# Reshaping an antibody interface on a TonB family protein

The binder, an antibody Fv, covers an arginine-rich helical face of a TonB family protein from Accumulibacter sp. and reaches toward a nearby strand and the acidic C-terminal tail. All structures and binding changes described here are computational predictions, not experimental observations.

Target sequence: MYGGAAAREVDAADSRSGAATPGTAISADDLRQYRVDLAIASRRFKRYPVLARERGWEGRVEVAVTVSAWQPRPQLSLFRSSGHAALDQQAVAMLEQASASTALPAGLKGRDFRLLLPVDFMLDDDR

Starting design: VH: EVQLVESGGGLVQPGGSLRLSCAASGYTFRISEINWVRQAPGKGLEWVGWIDTDNGKKTYAADFKRRFTFSLDTSKSTAYLQMNSLRAEDTAVYYCAKLPLSTPDNPTYEIVWGQGTLVTVSS VL: DIQLTQSPSSLSASVGDRVTITCSASQDIYEVLNWYQQKPGKAPKVLIYFANSLDSGVPSRFSGSGSGTDFTLTISSLQPEDFATYYCQQLFSSRDTFGQGTKVEIK

Here is the predicted structure of the unmutated complex.
Amino acid sequence: MYGGAAAREVDAADSRSGAATPGTAISADDLRQYRVDLAIASRRFKRYPVLARERGWEGRVEVAVTVSAWQPRPQLSLFRSSGHAALDQQAVAMLEQASASTALPAGLKGRDFRLLLPVDFMLDDDR
Amino acid sequence: EVQLVESGGGLVQPGGSLRLSCAASGYTFRISEINWVRQAPGKGLEWVGWIDTDNGKKTYAADFKRRFTFSLDTSKSTAYLQMNSLRAEDTAVYYCAKLPLSTPDNPTYEIVWGQGTLVTVSS
Amino acid sequence: DIQLTQSPSSLSASVGDRVTITCSASQDIYEVLNWYQQKPGKAPKVLIYFANSLDSGVPSRFSGSGSGTDFTLTISSLQPEDFATYYCQQLFSSRDTFGQGTKVEIK
């Protein structure tokens, strides 16, 4: 199952309570491209945890990807739990690995923003 | 120039086995997915699966994972599709296709298909 | 697995016509969908990746749109070289799938 991420644009709120300024509006196209790049990169790192597969656990994890202008790399954290720690941990870990192998588009460098990326764990058709 | 060349197709009897090769050139092999896609005569494209050429992760379409196996020889920049227990409905042209892994070292998103190799399963 | 249903399965059109082909996914695949063109006896060729990004060298008469579950490939003014079969492919799931294809024939 591919649970790679598709991001909903979120405002730059994580840093924006004091950071984002007029004339620095983040391009919707750049956010879409980064979201797509992360989704593709993540598919190689997605693993269905063995215990979760054995127990039939499924669900959606939402992972927050937070980018700050003064930090060299994105910070990933759990935003919404699937209800199963094993799935949550795998979702965060896979996107951490994806982010390390995914370049920011030039228009996003030096900017503050946050993306939410869902990761789905489903046990359909697997035999 | 990025190129993929399939080989190893041919005539095989039902129940037989065949190994297809996908030889890649013109790019760094370890930065891609190699996808296998087949097309039965007069029919549409059917995804068989993919292999990550860097970490070796294999993903198969459900109908094939019992009978088909992917492997790599990275020293030859070649991916293999081993097909066992072949049936008449496996008759198809088999393509390999390169999809880029999203990495800092692979800035171009380039999708390249091979020319295909015909597998015929017939008594 | 995610099913992709293309519509129509085939169509007849004249040079200069506007052609619209749809691809509907059985679940949300966001923007992670490619479009391919295939001519008889040839391997498929990518036209559009990620719903709306034209591959290099593809004529501007081709365009893609959509997100979520409903996607469209449009040829604004059909040319003789555009008579082919068109496929959508989702890459959102780690188990990729193709639509069944849409054959565009000369009228």
């Amino acid at each position: 199952m591919y649970g790679g991420a598709a991001a909903r644009e979120v405002d730059a709120a994580d840093s924006r309570s004091g950071a984002a300024t007029p004339g620095t509006a983040i391009s919707a196209d750049d956010l879409r491209q980064y979201r797509v790049d992360l989704a593709i990169a993540s598919r190689r790192f997605k693993r269905y945890p063995v215990l979760a597969r054995e127990r039939g656990w499924e669900g959606r994890v939402e992972v927050a990807v937070t980018v700050s202008a003064w930090q060299p790399r994105p910070q990933l954290s759990l935003f919404r739990s699937s209800g199963h720690a094993a799935l949550d941990q795998q979702a965060v870990a896979m996107l951490e690995q994806a982010s390390a192998s995914t370049a920011l588009p030039a228009g996003l460098k030096g900017r503050d923003f946050r993306l939410l990326l869902p990761v789905d764990f489903m046990l359909d058709d697997d035999r | 120039e990025v190129q993929l060349v399939e080989s190893g197709g041919g005539l095989v009897q039902p129940g037989g086995s065949l190994r297809l090769s996908c030889a890649a050139s013109g790019y760094t092999f370890r930065i891609s997915e190699i996808n296998w896609v087949r097309q039965a005569p007069g029919k549409g494209l059917e995804w068989v699966g993919w292999i990550d050429t860097d970490n070796g992760k294999k993903t198969y379409a459900a109908d094939f994972k019992r009978r088909f196996t992917f492997s790599l020889d990275t020293s030859k920049s070649t991916a293999y599709l081993q097909m066992n227990s072949l049936r008449a409905e496996d008759t198809a042209v088999y393509y390999c296709a390169k999809l880029p892994l999203s990495t800092p070292d692979n800035p171009t998103y380039e999708i390249v298909w091979g020319q295909g190799t015909l597998v015929t399963v017939s008594s | 697995d995610i099913q992709l249903t293309q519509s129509p399965s085939s169509l007849s059109a004249s040079v200069g016509d506007r052609v619209t082909i749809t691809c509907s996914a059985s679940q949300d695949i966001y923007e992670v969908l490619n479009w391919y063109q295939q001519k008889p006896g040839k391997a498929p060729k990518v036209l559009i990746y990620f719903a709306n990004s034209l591959d290099s060298g593809v004529p501007s008469r081709f365009s893609g749109s959509g997100s979520g579950t409903d996607f469209t490939l449009t040829i604004s003014s059909l040319q003789p070289e555009d008579f082919a079969t068109y496929y959508c492919q989702q890459l959102f799931s780690s188990r990729d799938t193709f639509g069944q294809g849409t054959k565009v024939e000369i009228k």

Numbering is sequential along each chain. Binder residues are marked VH or VL, and unmarked residues belong to the target. Each variant is built on, and compared with, the best design so far.

## VL L91E

VL Leu91, in CDR-L3, lightly touches Ile40 and Arg43. Replacing it with glutamate is predicted to diminish binding. The variant has no reliable pose, so its contacts are unknown, but a charge beside nonpolar Ile40 is a plausible liability. Leucine stays.

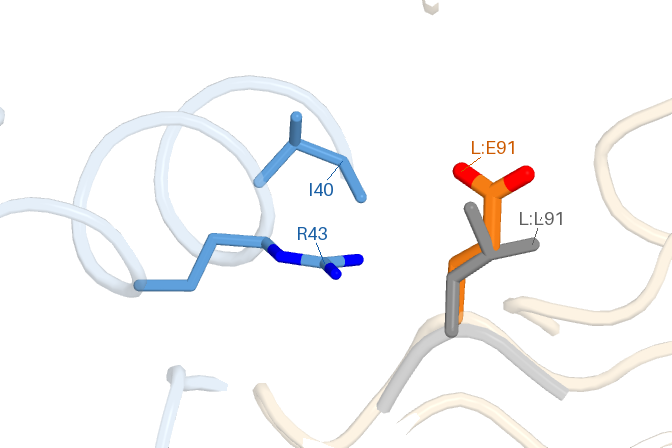
VL L91E overlaid on the earlier pose near Ile40 and Arg43, with the old side chain gray, the new one orange and target residues blue. These views use one predicted model apiece and draw its polar contacts as dashes; only those that persist from model to model count as bonds in the text.

## VL Y30E

In CDR-L1, VL Tyr30 rests against Pro118 of the target's strand. Glutamate here is predicted to diminish binding and is discarded. Again the binder cannot be placed with confidence. A carboxylate may be a poor neighbor for the proline ring, even with arginines close by.

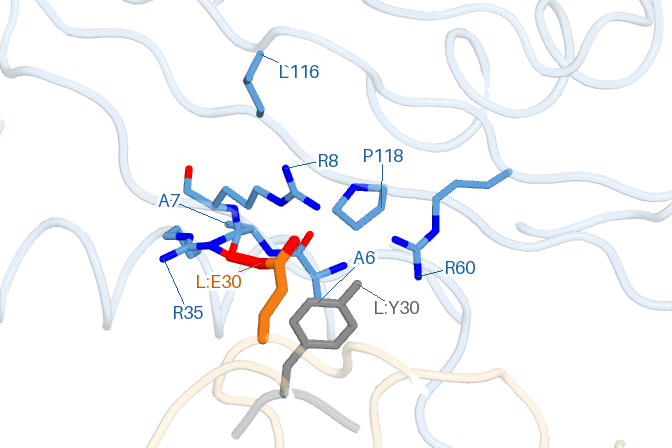
VL Y30E near Arg35, Arg60 and Pro118.

## VL S93V

VL Ser93, in CDR-L3, grazes Arg43. With valine, predicted binding is about the same, so serine remains. VL Val93 brushes Tyr2 and Arg43, and the pose shifts. VL Glu31 gains a salt bridge to Arg32 while VL Tyr30 leaves Pro118, and these effects may cancel.

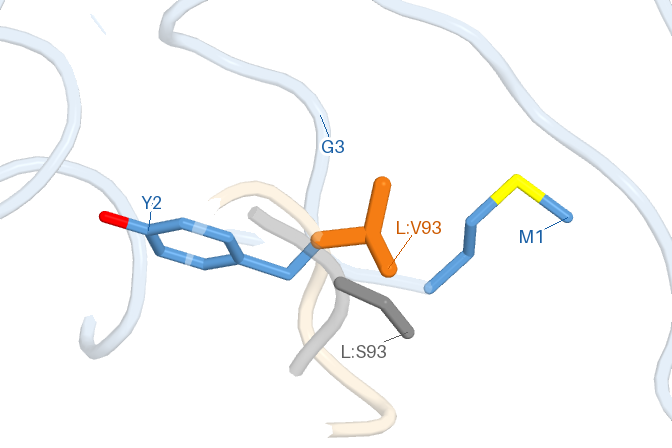
VL S93V beside Met1, Tyr2 and Gly3.

## VL R95H

VL Arg95 makes only glancing contact with Asp125 in the tail. Histidine leaves predicted binding essentially unchanged and is not kept. Its contacts with Asp124 and Asp126 are just as faint, suggesting that neither side chain contributes much in this pose.

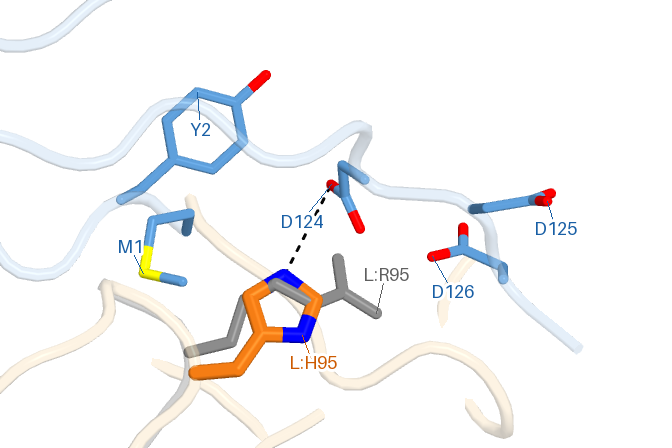
VL R95H near Asp124, Asp125 and Asp126.

## VL N52L

VL Asn52, in CDR-L2, lies against Arg32 and hydrogen-bonds to it. Exchanging it for leucine makes little difference to predicted binding, and asparagine stays. Leucine keeps only the packing. New contacts of VH Trp50 with Arg44 and VH Tyr109 with Asp37 may offset the missing bond.

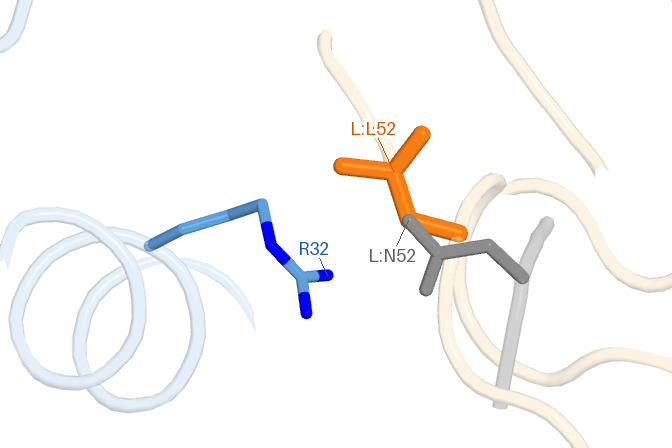
VL N52L beside Arg32.

## VH K57H

VH Lys57, in CDR-H2, hydrogen-bonds to the backbone of Arg43 and Lys46. It also packs against Arg44 and Arg47, bringing its positive charge close to the latter. Histidine is predicted to have little effect and is set aside. Only the Arg47 packing survives, so relief from repulsion perhaps balances the lost contacts.

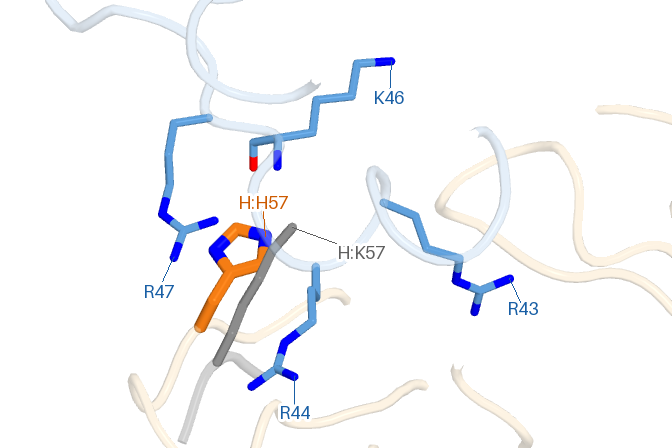
VH K57H among Arg43, Arg44, Lys46 and Arg47.

## VH D52E

VH Asp52, also in CDR-H2, sits against Arg44 and forms a salt bridge with it. Lengthening it to glutamate is predicted to diminish binding, so aspartate is retained. No dependable pose emerges. Because the charge is unchanged, the likely problem is geometry: an extra methylene could push the carboxylate out of position.

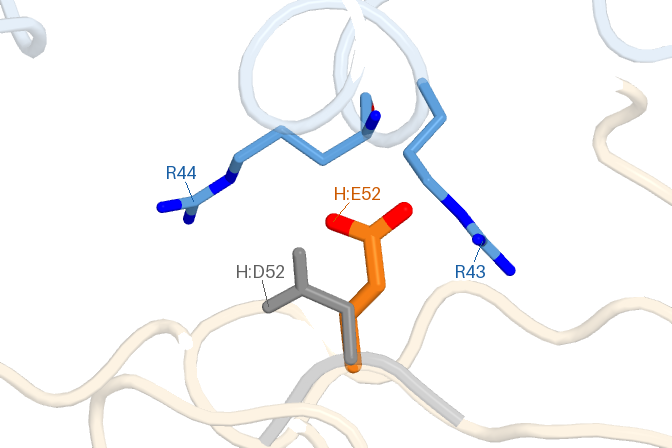
VH D52E overlaid on the earlier pose beside Arg43 and Arg44.

## VL Y30S

This change replaces the ring of VL Tyr30, which contacts Pro118, with a small hydroxyl side chain. Predicted binding holds steady, and the starting design remains the best so far. Serine merely skims Arg35. The ring thus seems dispensable, and glutamate's earlier penalty more likely came from its charge.

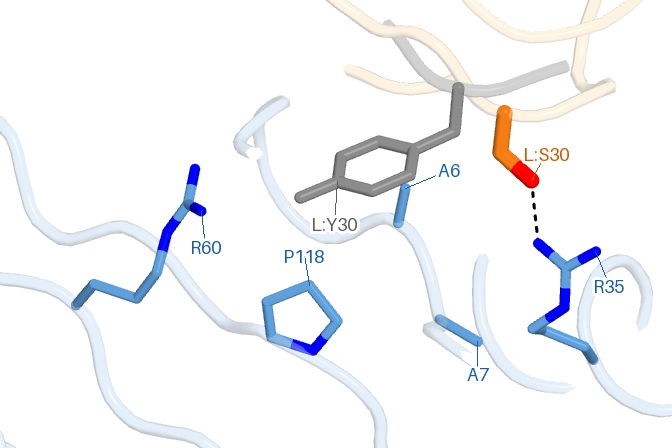
VL Y30S near Arg35, Arg60 and Pro118.

## VL F50S

VL Phe50, in CDR-L2, packs against Val36 and Ile40 on the helix, while its backbone hydrogen-bonds to Arg32. Serine is predicted to boost binding greatly, and this variant becomes the best design so far.

VL Ser50 gives up Ile40 but keeps the Arg32 bond and the Val36 contact, and it adds a hydrogen bond to Gln33. Elsewhere, VH Tyr109 also bonds to Gln33, and VL Gln27 engages Tyr2. Removing the bulky ring probably lets polar groups settle against the helix.

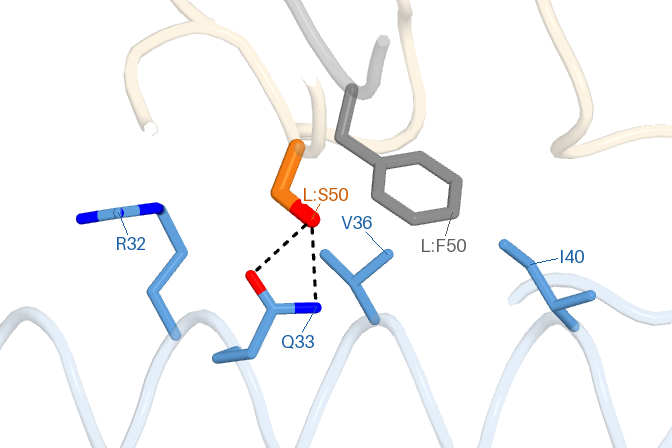
VL F50S facing Arg32, Gln33, Val36 and Ile40.

## VL L91D

VL Leu91 now packs against Ile40, with a backbone hydrogen bond to Arg43. Aspartate is predicted to diminish binding sharply and is rejected. Both local contacts persist, but VH Tyr109 loses its bonds to Gln33 and Asp37, and VL Gln27 its bond to Tyr2. As with glutamate, the likely cost is stripping water from a charge beside a hydrophobic residue.

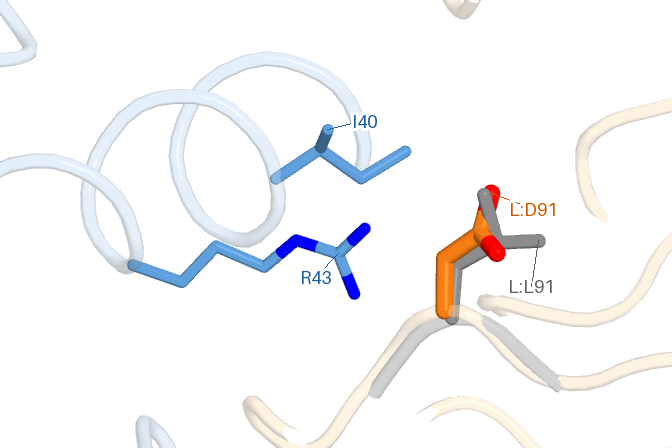
VL L91D beside Ile40 and Arg43.

## VL S50E

VL Ser50 hydrogen-bonds to Arg32 and Gln33 and touches Val36. A change to glutamate is predicted to diminish binding severely, so serine stays. Of these contacts only Val36 remains, and the carboxylate lies close to negatively charged Asp37. The pose shifts, and VH Tyr109 loses its bonds to the helix. Repulsion and added length probably both contribute.

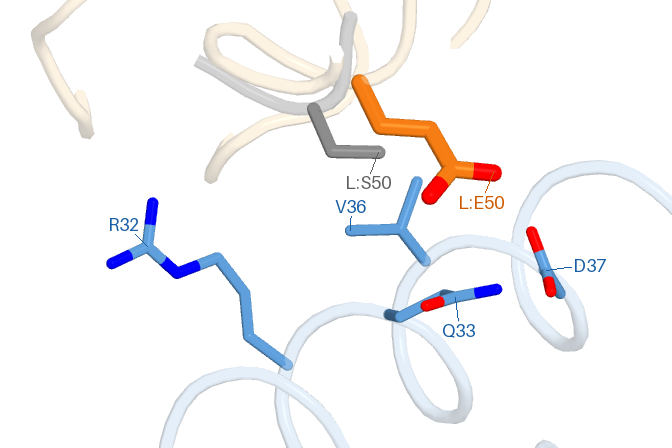
VL S50E near Arg32, Gln33, Val36 and Asp37.

## VH T103N

In CDR-H3, VH Thr103 brushes Ser101, Thr102 and Ala103. Asparagine brings no appreciable change in predicted binding and is not adopted. It grazes only Ser101, and VL Gln27 loses touch with Tyr2. Apparently none of these contacts carries much weight.

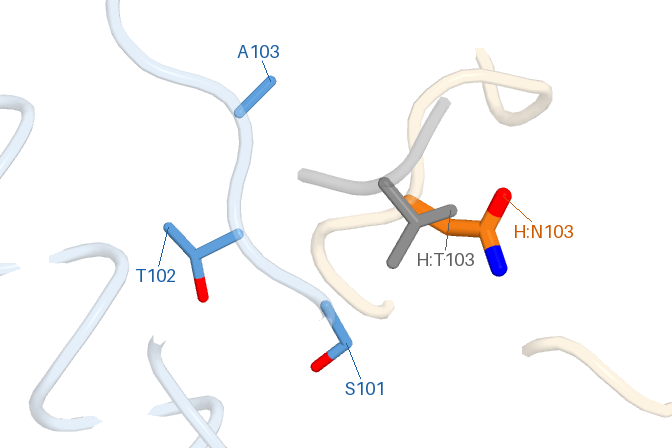
VH T103N near Ser101, Thr102 and Ala103.

## VH E33L

VH Glu33, in CDR-H1, forms a salt bridge with Arg43. Leucine in its place is predicted to boost binding, and it joins VL Ser50 in the best design so far.

VH Leu33 packs against Arg44. VH Pro104 gains contact with Ala103 and VL Phe92 with Pro118, although the VH Tyr109 bond to Asp37 and the VL Gln27 contacts with Tyr2 disappear. Arginine has a nonpolar stem as well as a charged tip, and covering that stem may be worth more than a salt bridge that requires an acid to shed water.

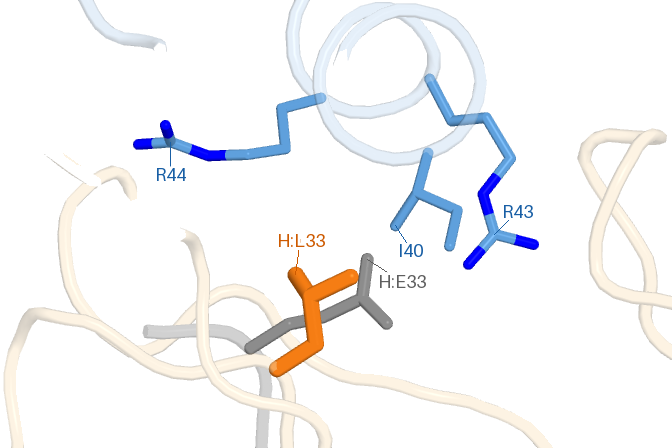
VH E33L among Ile40, Arg43 and Arg44.

## VL S50T

In the current design, VL Ser50 hydrogen-bonds to Gln33 and lies against Val36. Threonine, just a methyl group larger, is predicted to diminish binding greatly and is dropped. It touches both residues but makes no hydrogen bond, and VH Pro104 leaves Ala103. The branch probably misaligns the hydroxyl. Together with phenylalanine and glutamate, this points to a very tight site.

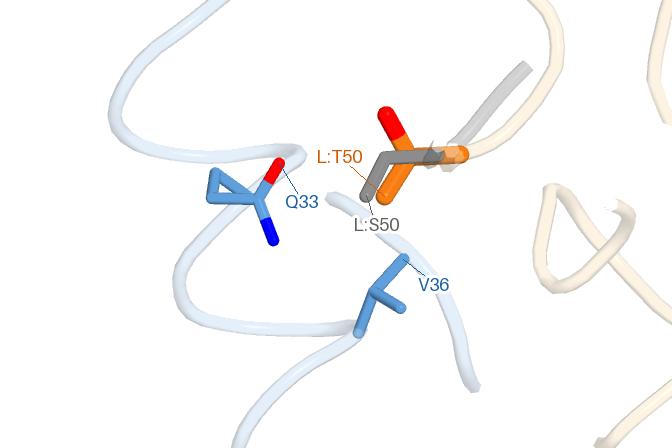
VL S50T against Gln33 and Val36.

## VL Y30I

VL Tyr30 still rests on Pro118. Changing it to isoleucine is predicted to boost binding, and the change is carried forward. VL Ile30 packs against both Pro118 and Arg35, while nearby VL Asp28 gains a salt bridge and a backbone hydrogen bond to Arg60. A compact hydrophobic side chain seems to fill space that serine leaves empty, while letting the loop approach more closely than tyrosine does.

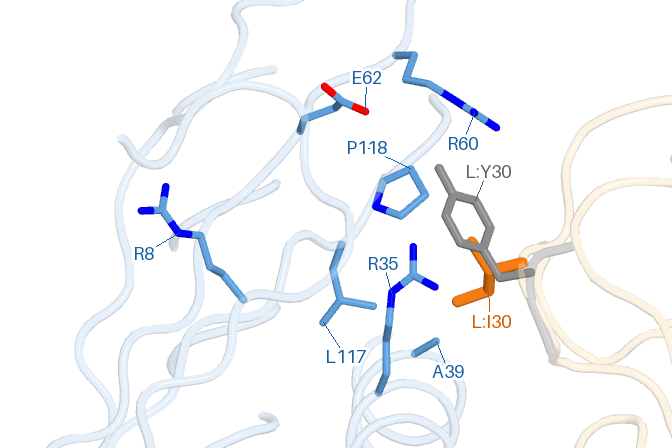
VL Y30I among Arg35, Ala39, Arg60 and Pro118.

## VL S94E

VL Ser94, in CDR-L3, hydrogen-bonds to Lys46. Predicted binding is about equal with glutamate, so serine is kept. Despite their opposite charges, VL Glu94 only packs against Lys46. VL Arg95 gains a salt bridge to Asp124, but it and VL Asp1 lose their bonds to Asp125, in what looks like an even trade.

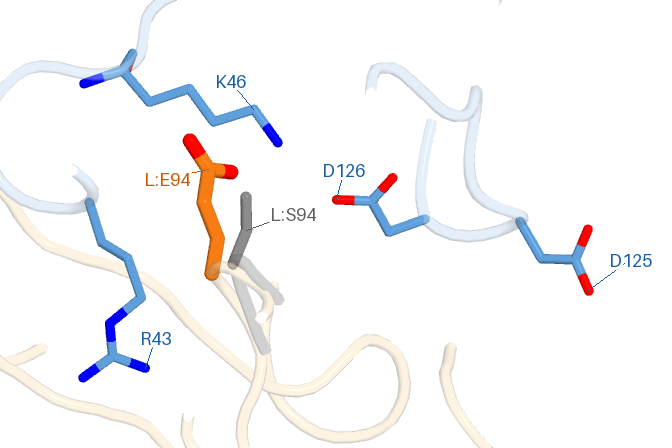
VL S94E near Arg43, Lys46, Asp125 and Asp126.

## VL S93T

VL Ser93 now hydrogen-bonds to Arg43 through its backbone. Threonine is predicted to leave binding much as it is and is not carried forward. The bond persists, as expected for a main-chain contact. Given the similar result with valine, the side chain seems to matter little.

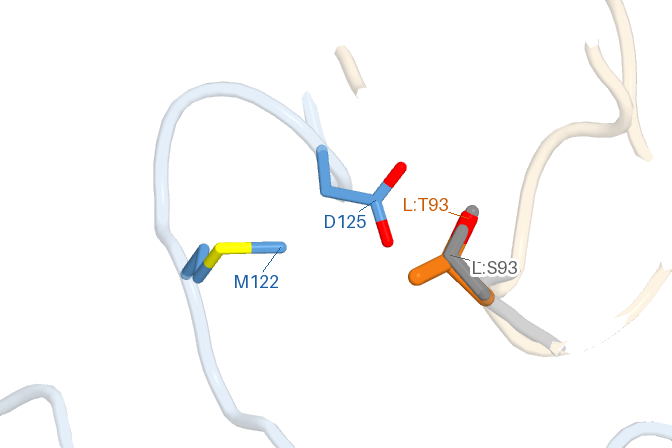
VL S93T near Met122 and Asp125.

## The resulting design

The best design overall is VH E33L + VL Y30I + VL F50S. Its interface is modelled with confidence, and it is predicted to bind far better than the starting design.

Final design: VH: EVQLVESGGGLVQPGGSLRLSCAASGYTFRISLINWVRQAPGKGLEWVGWIDTDNGKKTYAADFKRRFTFSLDTSKSTAYLQMNSLRAEDTAVYYCAKLPLSTPDNPTYEIVWGQGTLVTVSS VL: DIQLTQSPSSLSASVGDRVTITCSASQDIIEVLNWYQQKPGKAPKVLIYSANSLDSGVPSRFSGSGSGTDFTLTISSLQPEDFATYYCQQLFSSRDTFGQGTKVEIK

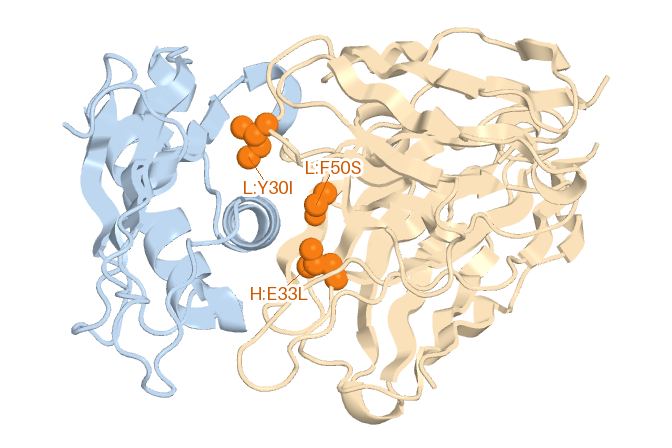
The whole final complex, with the target pale blue, the binder pale orange and the side chains that differ from the start as orange spheres.

## What this target wants from a binder

The predictions favor a close fit along the helix from Arg32 to Arg44. The largest gain comes from a small, unbranched hydroxyl side chain at VL position 50, where serine reaches Gln33. Aliphatic side chains are preferred at VH position 33 against Arg44, at VL position 30 between Arg35 and Pro118, and at VL position 91 against Ile40.

Salt bridges complete the modelled interface. Arg44 pairs with VH Asp52, where the shorter acid is favored, and with VH Asp54. On the light chain, VL Asp96 meets Arg43, VL Glu31 meets Arg35 and VL Asp28 meets Arg60, though these acids and VH Asp54 are not themselves varied. VH positions 57 and 103 and VL positions 52, 93, 94 and 95 tolerate the changes tried, without benefit.

Above all, the predictions argue against adding acids simply because the surface is rich in arginine. They disfavor negative charge at VL positions 30, 50 and 91, along with bulk or branching at VL position 50.